# Editing an antibody against a planthopper histone methyltransferase

The surface this antibody covers combines an acidic helix, a loop carrying an aspartate, short strands and a chain end with an exposed phenylalanine. It belongs to the histone-lysine N-methyltransferase, H3 lysine-36 specific, of *Nilaparvata lugens*, and the sequence may represent just one domain.

Target sequence: MRRLAEMEVDREPPVLPPPPPVDIVGNLMWGRLGKQPYWPAMVAVDEDGLYFKQKITENGVLRRQFYVEWLADGRRSWVGATYLAPFERPENPTPEGLRNTLREWVLNHRKSKESLKALKIPRRLQGKIDAAIEEALELQDNFH

Starting antibody Fv: VH: EVQLVESGGGLVQPGGSLRLSCAASGFPVSSSPMSWVRQAPGKGLEWVSVIYASENTDYADSVKGRFTISRHNSKNTLYLQMNSLRAEDTAVYYCARGVRLFKVWGQGTTVTVSS VL: DIVMTQSPSFLSASVGDRVTITCRASQGINPIVAWYQQKPGKAPKLLIYADPRLQSGVPSRFSGSGSGTEFTLTISSLQPEDFATYYCQQRISSSNPTFGQGTKLEIK

Computed backbone of the complex, before any changes:
Amino acid sequence: MRRLAEMEVDREPPVLPPPPPVDIVGNLMWGRLGKQPYWPAMVAVDEDGLYFKQKITENGVLRRQFYVEWLADGRRSWVGATYLAPFERPENPTPEGLRNTLREWVLNHRKSKESLKALKIPRRLQGKIDAAIEEALELQDNFH
Amino acid sequence: EVQLVESGGGLVQPGGSLRLSCAASGFPVSSSPMSWVRQAPGKGLEWVSVIYASENTDYADSVKGRFTISRHNSKNTLYLQMNSLRAEDTAVYYCARGVRLFKVWGQGTTVTVSS
Amino acid sequence: DIVMTQSPSFLSASVGDRVTITCRASQGINPIVAWYQQKPGKAPKLLIYADPRLQSGVPSRFSGSGSGTEFTLTISSLQPEDFATYYCQQRISSSNPTFGQGTKLEIK
Repeated sequence: MRRLAEMEVDREPPVLPPPPPVDIVGNLMWGRLGKQPYWPAMVAVDEDGLYFKQKITENGVLRRQFYVEWLADGRRSWVGATYLAPFERPENPTPEGLRNTLREWVLNHRKSKESLKALKIPRRLQGKIDAAIEEALELQDNFH
Repeated sequence: EVQLVESGGGLVQPGGSLRLSCAASGFPVSSSPMSWVRQAPGKGLEWVSVIYASENTDYADSVKGRFTISRHNSKNTLYLQMNSLRAEDTAVYYCARGVRLFKVWGQGTTVTVSS
Repeated sequence: DIVMTQSPSFLSASVGDRVTITCRASQGINPIVAWYQQKPGKAPKLLIYADPRLQSGVPSRFSGSGSGTEFTLTISSLQPEDFATYYCQQRISSSNPTFGQGTKLEIK
């Protein structure tokens, strides 16, 4: 067990990176659950005051999650960092401008078929996402 | 012009029921979260309930199980059904647009729960 | 729920004074608090909805600051129309939105 364990067993646990500072709570993100469309969300705290979790899996992979509240919906979820995208303010702060900044970011940083499909909004959800985007635009004027 | 006008307040005995209305103009009530916020005489503000654009609802612990928030989209009106009223429910009730930030408020309607 | 505790509960000041109202959260939150002004018999009015962002139409003498658990509202030079009750509100909790108990600002 020694040589195999030596490769996989540190004398101390791997050092986790420091968590993001608590001032990330309240920041806007785009998030998705699995194959669902990207949706505006806000970083929140759970009942224990936690906004962020991380661990290193047995395979050495760093898994990071943020607690978010989905805008215009009010439900909350722990969402993996790979399912999140920054909510950047476009020069023209319209719903289309926001969607364009998301599309550009996803094309440049994620590149998965799943992420690209998540850019499309089913027609049945268009009214609901419009409400979420309007709430997000209003809140975004609060930062900076 | 965005405006909220509450109505339906009054005097009611403990254990009674009352339904508040909030007529909105200048925007659809279905397009944003809508909340009720109350203020007991001489006291501070207490959030009571929200209905989201998705129609999900949430309530303060002090009213959960007794109060029901709803809306009628074609009437552009928000409602608060209050059952099993208690003396501590005595307050001015405001409807407000939002759940995290309240930019638009009505002028309030007064509910008094007294024997 | 996150409890927001304001201090002082009452403040007596003169026109032209600089005043500071403090709001403390029961656990750490980011600097995203809102501040409201309420005059007797009126609905609350939003003043500040993110530190340091002002609601449109709010005079620049109002400012907010803070981080972690402590947040402040400052009025740099009191005007007669500023005598009111002020509330802070956390708005990003996993629980219900909660308000401070209020600070009544009275003329001296």

Binder residues are marked heavy or light, and numbering runs sequentially along each chain. Every structure and outcome here is a computed prediction rather than an experimental measurement.

## Heavy S31I + light R91F

Is heavy S31I + light R91F predicted to make a better binder than the starting design? No, a far worse one. Heavy S31 only grazes target A131, as light R91 does target L139, yet the variant has no reliable placement on the target. Such faint contacts do not explain the loss. The starting design remains the current lead.

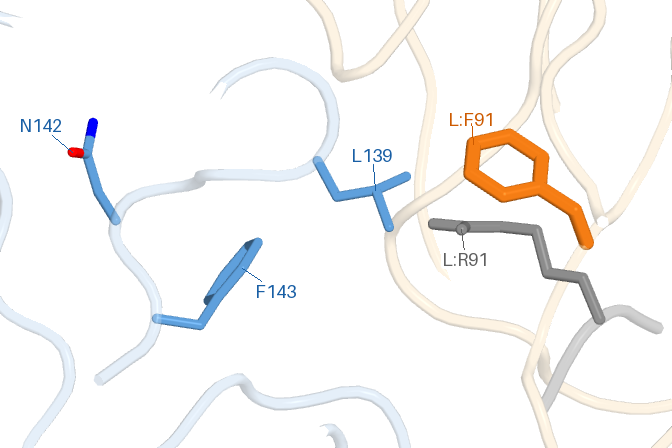
Light R91F near target L139, N142 and F143, with the old side chain gray, the new one orange and target residues blue. In every panel, a dashed line is a polar contact in that particular model; the text goes by what most predictions agree on, which may be fewer bonds.

## Heavy V99Y + light I92F

Does heavy V99Y + light I92F compromise binding? Yes, predicted binding suffers badly. In the current lead, heavy V99 brushes target E135, and light I92 rests against target V25, G26 and M42. With both enlarged to aromatic rings, no dependable complex emerges. Crowding is possible, but this step cannot assign it to either edit.

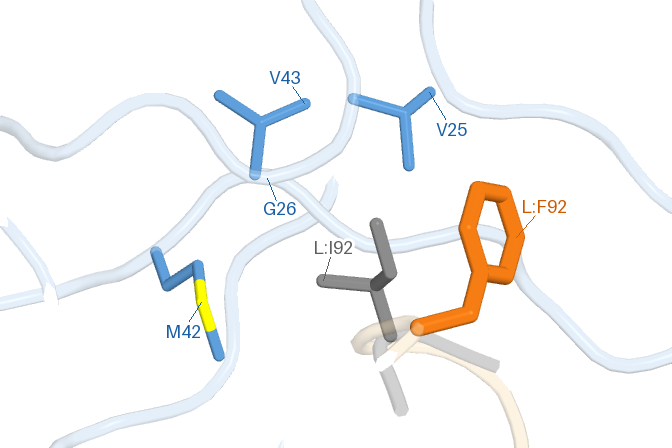
Light I92F beside target V25, G26, M42 and V43.

## Heavy S54N + light R91W

Does heavy S54N + light R91W bind more tightly than the current lead? No, it is expected to bind far more weakly. Heavy S54 hydrogen-bonds to the backbone of target A72 and to both backbone and side chain of D73, while light R91 hardly reaches target L139. The variant's position is uncertain. Asparagine may upset the serine's bonding geometry, or tryptophan may fit poorly.

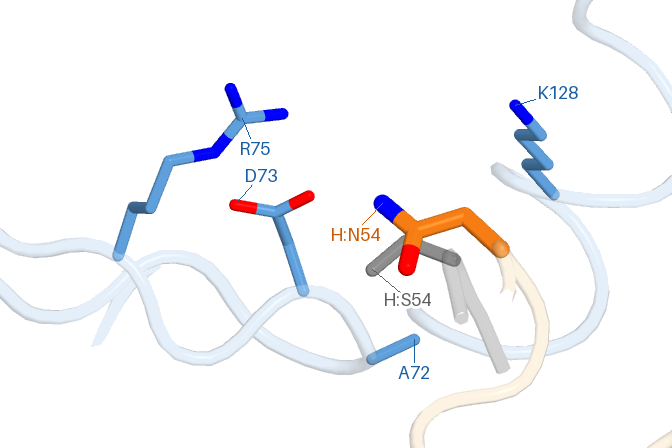
Heavy S54N overlaid on the earlier pose, with target A72, D73, R75 and K128.

## Heavy N56S

Is heavy N56S predicted to be the better binder? No, it comes out far worse. The asparagine hydrogen-bonds to the backbone and side chain of target D73, and the serine variant cannot be placed with confidence. This edit stands alone, so the loss belongs to it. Serine is also polar, but probably too short to make the same bonds.

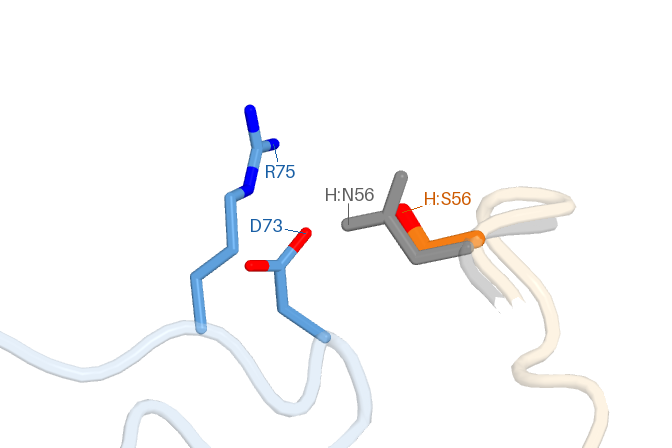
Heavy N56S overlaid on the earlier pose, with target D73 and R75.

## Light P31R + light S93E

Does light P31R + light S93E harm binding? Yes, severely, according to the prediction. Light P31 has no consistent partner, and light S93 makes a backbone hydrogen bond to target R76. The variant has no trustworthy bound arrangement. Removing proline could loosen its loop, and glutamate adds negative charge facing a largely acidic site, but neither effect is isolated.

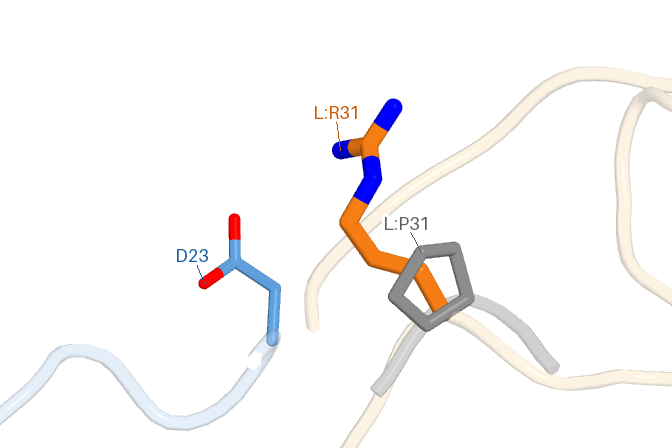
Light P31R overlaid on the earlier pose, with target D23.

## Heavy S54F + heavy N56I

Does heavy S54F + heavy N56I hold the target more tightly? No, modelled binding is far weaker. Both original residues hydrogen-bond to target D73, and the variant finds no clear seat. Neither hydrophobic side chain can donate a hydrogen bond, so the aspartate plausibly loses its polar partners.

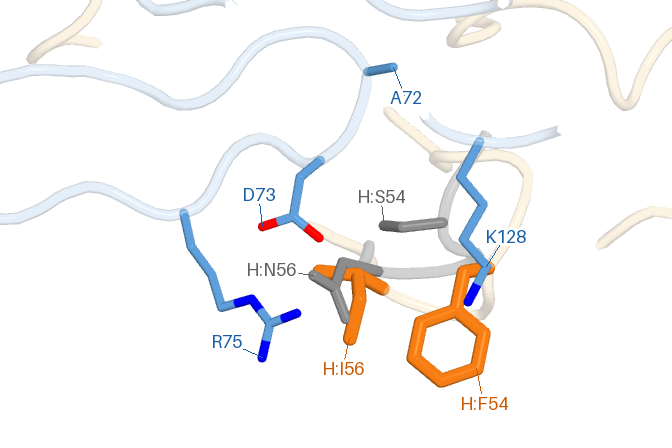
Heavy S54F + heavy N56I overlaid on the earlier pose, with target A72, D73, R75 and K128.

## Heavy A53Y + heavy L101R

Is heavy A53Y + heavy L101R predicted to improve on the current lead? No, it is far worse, and the starting design stays. Heavy A53 bonds backbone to backbone with target A72, and heavy L101 skims target L139. The new contacts cannot be read reliably. Tyrosine may be too bulky, or arginine may sit badly beside the target's leucine.

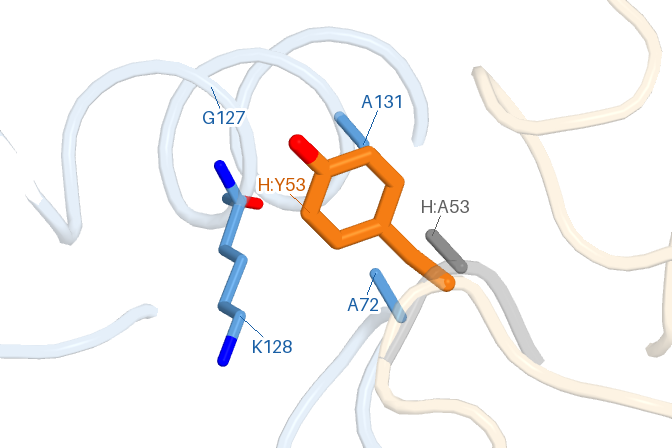
Heavy A53Y near target A72, G127, K128 and A131.

## Light S95R

Does light S95R compromise binding? It doesn't; it strengthens predicted binding, and the variant becomes the current lead. Serine and arginine alike make only glancing contact with target R76, while neighboring light S94 stops packing against target V45. These contacts do not explain the gain, particularly as the edit puts like charges near each other.

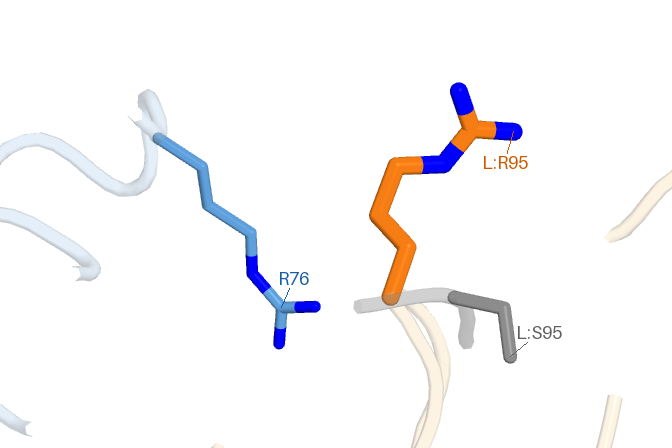
Light S95R beside target R76.

## Heavy S31K + light S93L

Does heavy S31K + light S93L bind more tightly than the current lead? No, computed binding is essentially unchanged. Heavy K31 grazes target A131 just as serine does. Light S93, now only brushing target V45, becomes a leucine that leans on target V25. That hydrophobic contact brings no net benefit in this pairing, and neither edit is kept.

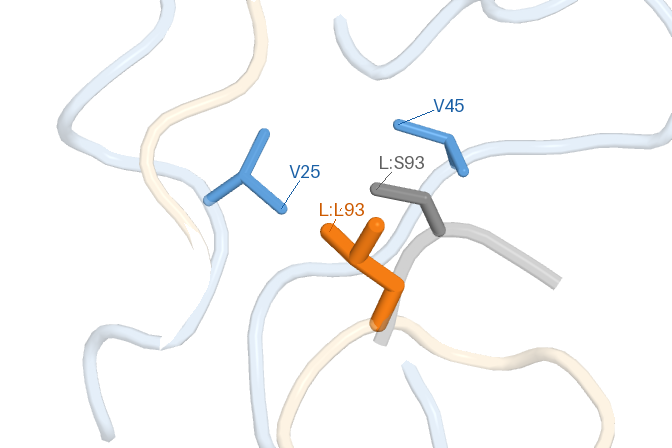
Light S93L with target V25 and V45.

## Light N30R + light I92F

Is light N30R + light I92F predicted to be the better binder? Yes, and both edits join light S95R in the current lead. Light N30 touches target V25 and bonds to its backbone. The longer arginine lies against V25, G26 and F143 and hydrogen-bonds to N27. Light F92 keeps the isoleucine's partners, target V25, G26 and M42.

Arginine's reach may help, though the credit cannot be divided. Since light I92F is tolerated here, its earlier failure may reflect heavy V99Y or the different surrounding sequence.

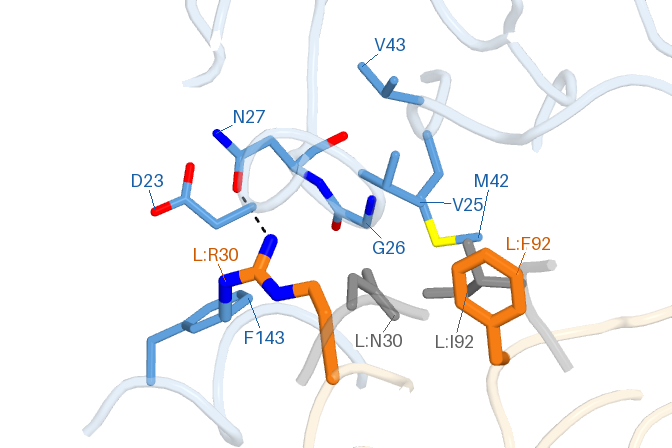
Light N30R + light I92F with target D23, V25, G26, N27, M42, V43 and F143.

## Light S94I

Does light S94I weaken binding? Yes, in the prediction it does, and the edit is dropped. In the current lead, light S94 hydrogen-bonds to target E69. Isoleucine instead rests on target E47 and makes a backbone hydrogen bond to R76. Elsewhere, heavy N56 gains a bond to target D73, and light R30 trades target G26 for D23. Losing the hydroxyl's bond to glutamate may outweigh these additions.

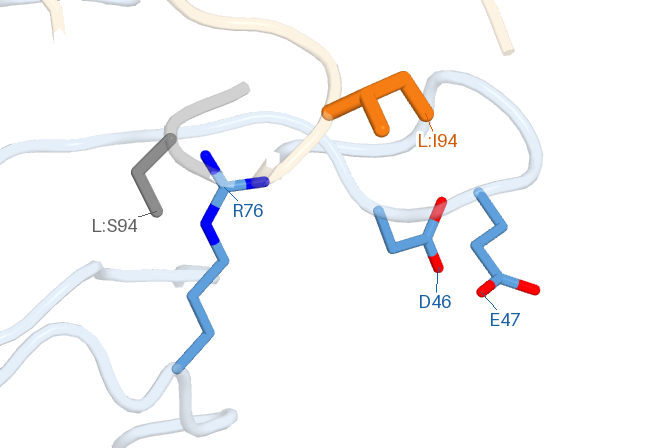
Light S94I with target D46, E47 and R76, the old binder overlaid on the new pose.

## Heavy S32T + heavy Y52N

Does heavy S32T + heavy Y52N tighten the hold on the target? No, expected binding is far weaker. Heavy S32 scarcely meets target A131, whereas heavy Y52 lies across target A72, D73 and G74. The variant yields no convincing complex. Removing the ring that covers this loop is the likelier cause, although the threonine is not tested separately.

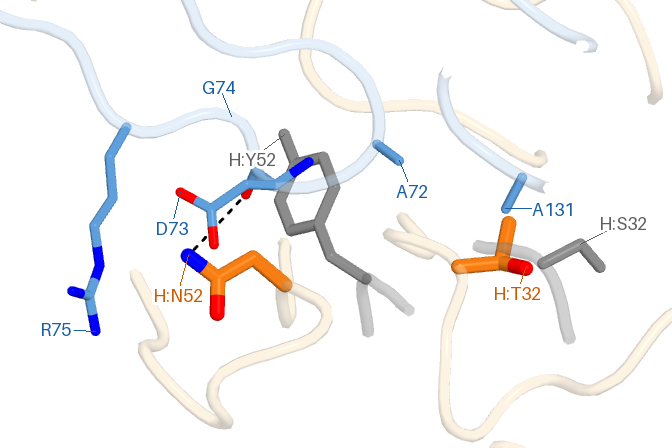
Heavy S32T + heavy Y52N with target A72, D73, G74, R75 and A131.

## Heavy A53W + light S93Q

Is heavy A53W + light S93Q predicted to bind better? No, far worse. Heavy W53 reaches target K128, but both it and heavy S54 lose their backbone bonds to target A72, the serine bonding to D73's backbone instead. Light Q93 exchanges a faint touch on target R76 for others on V25 and V45, and light R30 leaves target G26. The large indole may push its loop out of register.

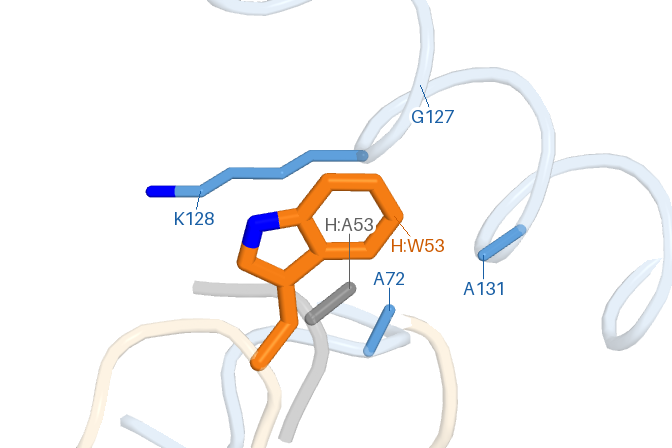
Heavy A53W near target A72, G127, K128 and A131.

## Heavy A53I + light R53K

Does heavy A53I + light R53K compromise binding? No, modelled binding strengthens, and both edits enter the current lead. Heavy I53 keeps the backbone bond to target A72 while nestling against W39, A72, D73 and K128. Light K53 gives up the arginine's contact with target D141 and finds no steady replacement.

Nearby bonds rearrange: heavy S54 trades target A72 and the D73 side chain for D73's backbone, which heavy N56 releases. Light W35 and I48 gain contact with target F143. Isoleucine may fill a space too tight for tyrosine or tryptophan, but each of these arrives with a second edit.

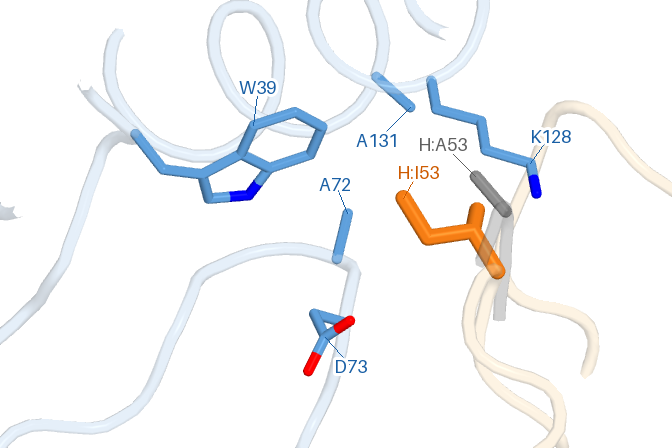
Heavy A53I with target W39, A72, D73, K128 and A131.

## Heavy K103R

Does heavy K103R bind more tightly than the current lead? No, predicted binding is far weaker. Lysine both lies against target E138 and forms a salt bridge with it, while arginine retains only the bridge. Light Y49 also loses target E138, and light W35 and I48 lose F143. The broader guanidinium group may disturb the neighboring fit despite preserving the charge.

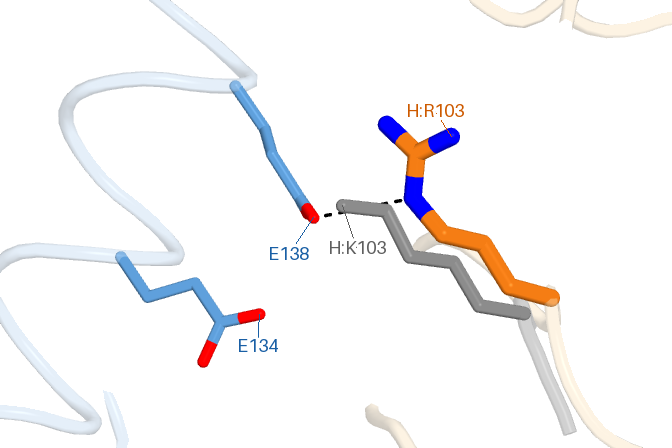
Heavy K103R beside target E134 and E138.

## Heavy R100M

Is heavy R100M predicted to be the better binder? No, it is far worse. Arginine forms salt bridges with target E69 and E135 and presses against E135 and L139. Methionine offers only nonpolar contact, with M42 and L139. Among other shifts, heavy L101 moves from target E138 to L139, and light W35 loses target F143. Hydrophobic packing apparently cannot replace a positive charge between these glutamates.

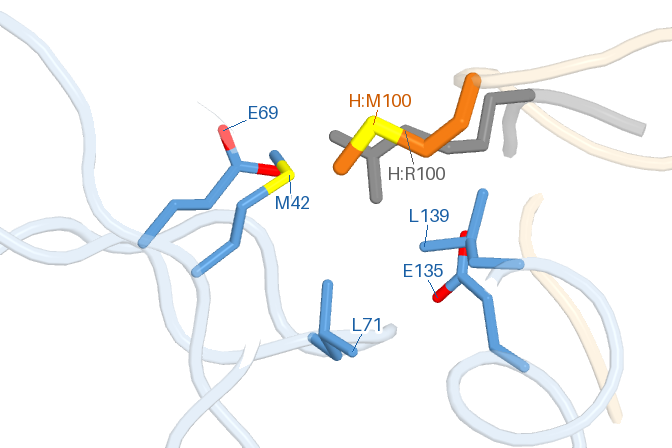
Heavy R100M with target M42, E69, L71, E135 and L139.

## What does this target want from a binder?

The best design carries heavy A53I + light N30R + light R53K + light I92F + light S95R. It is predicted to bind far better than the start, with a confidently modelled interface.

Final sequence: VH: EVQLVESGGGLVQPGGSLRLSCAASGFPVSSSPMSWVRQAPGKGLEWVSVIYISENTDYADSVKGRFTISRHNSKNTLYLQMNSLRAEDTAVYYCARGVRLFKVWGQGTTVTVSS VL: DIVMTQSPSFLSASVGDRVTITCRASQGIRPIVAWYQQKPGKAPKLLIYADPKLQSGVPSRFSGSGSGTEFTLTISSLQPEDFATYYCQQRFSSRNPTFGQGTKLEIK

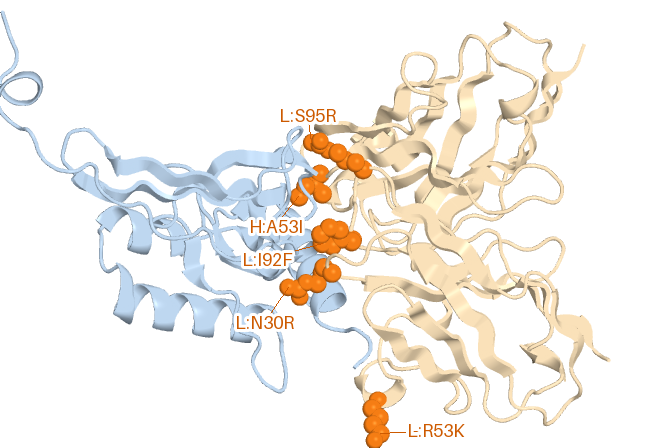
The whole final complex, with the target pale blue, the binder pale orange and side chains that differ from the start as orange spheres.

The predictions favor well-fitted positive charges against the target's glutamates: arginine at heavy 100 for E69 and E135, and lysine at heavy 103 for E138. Around target A72 to R75, they favor aromatic heavy Y52, branched aliphatic heavy I53 with its backbone bond intact, and polar heavy S54 and N56.

On the light chain, they favor long, polar R30 together with hydrophobic F92 over target V25 to N27, a hydroxyl at light 94 for target E69, and arginine at light 95, for unclear reasons. Light V33, W35 and I48 give target F143 a hydrophobic surround.

Single edits argue against neutralizing heavy R100, enlarging heavy K103, shortening heavy N56 or making light S94 hydrophobic. Paired edits argue, less specifically, against losing the ring at heavy 52 or adding one at heavy 53, 54 or 99 or light 91.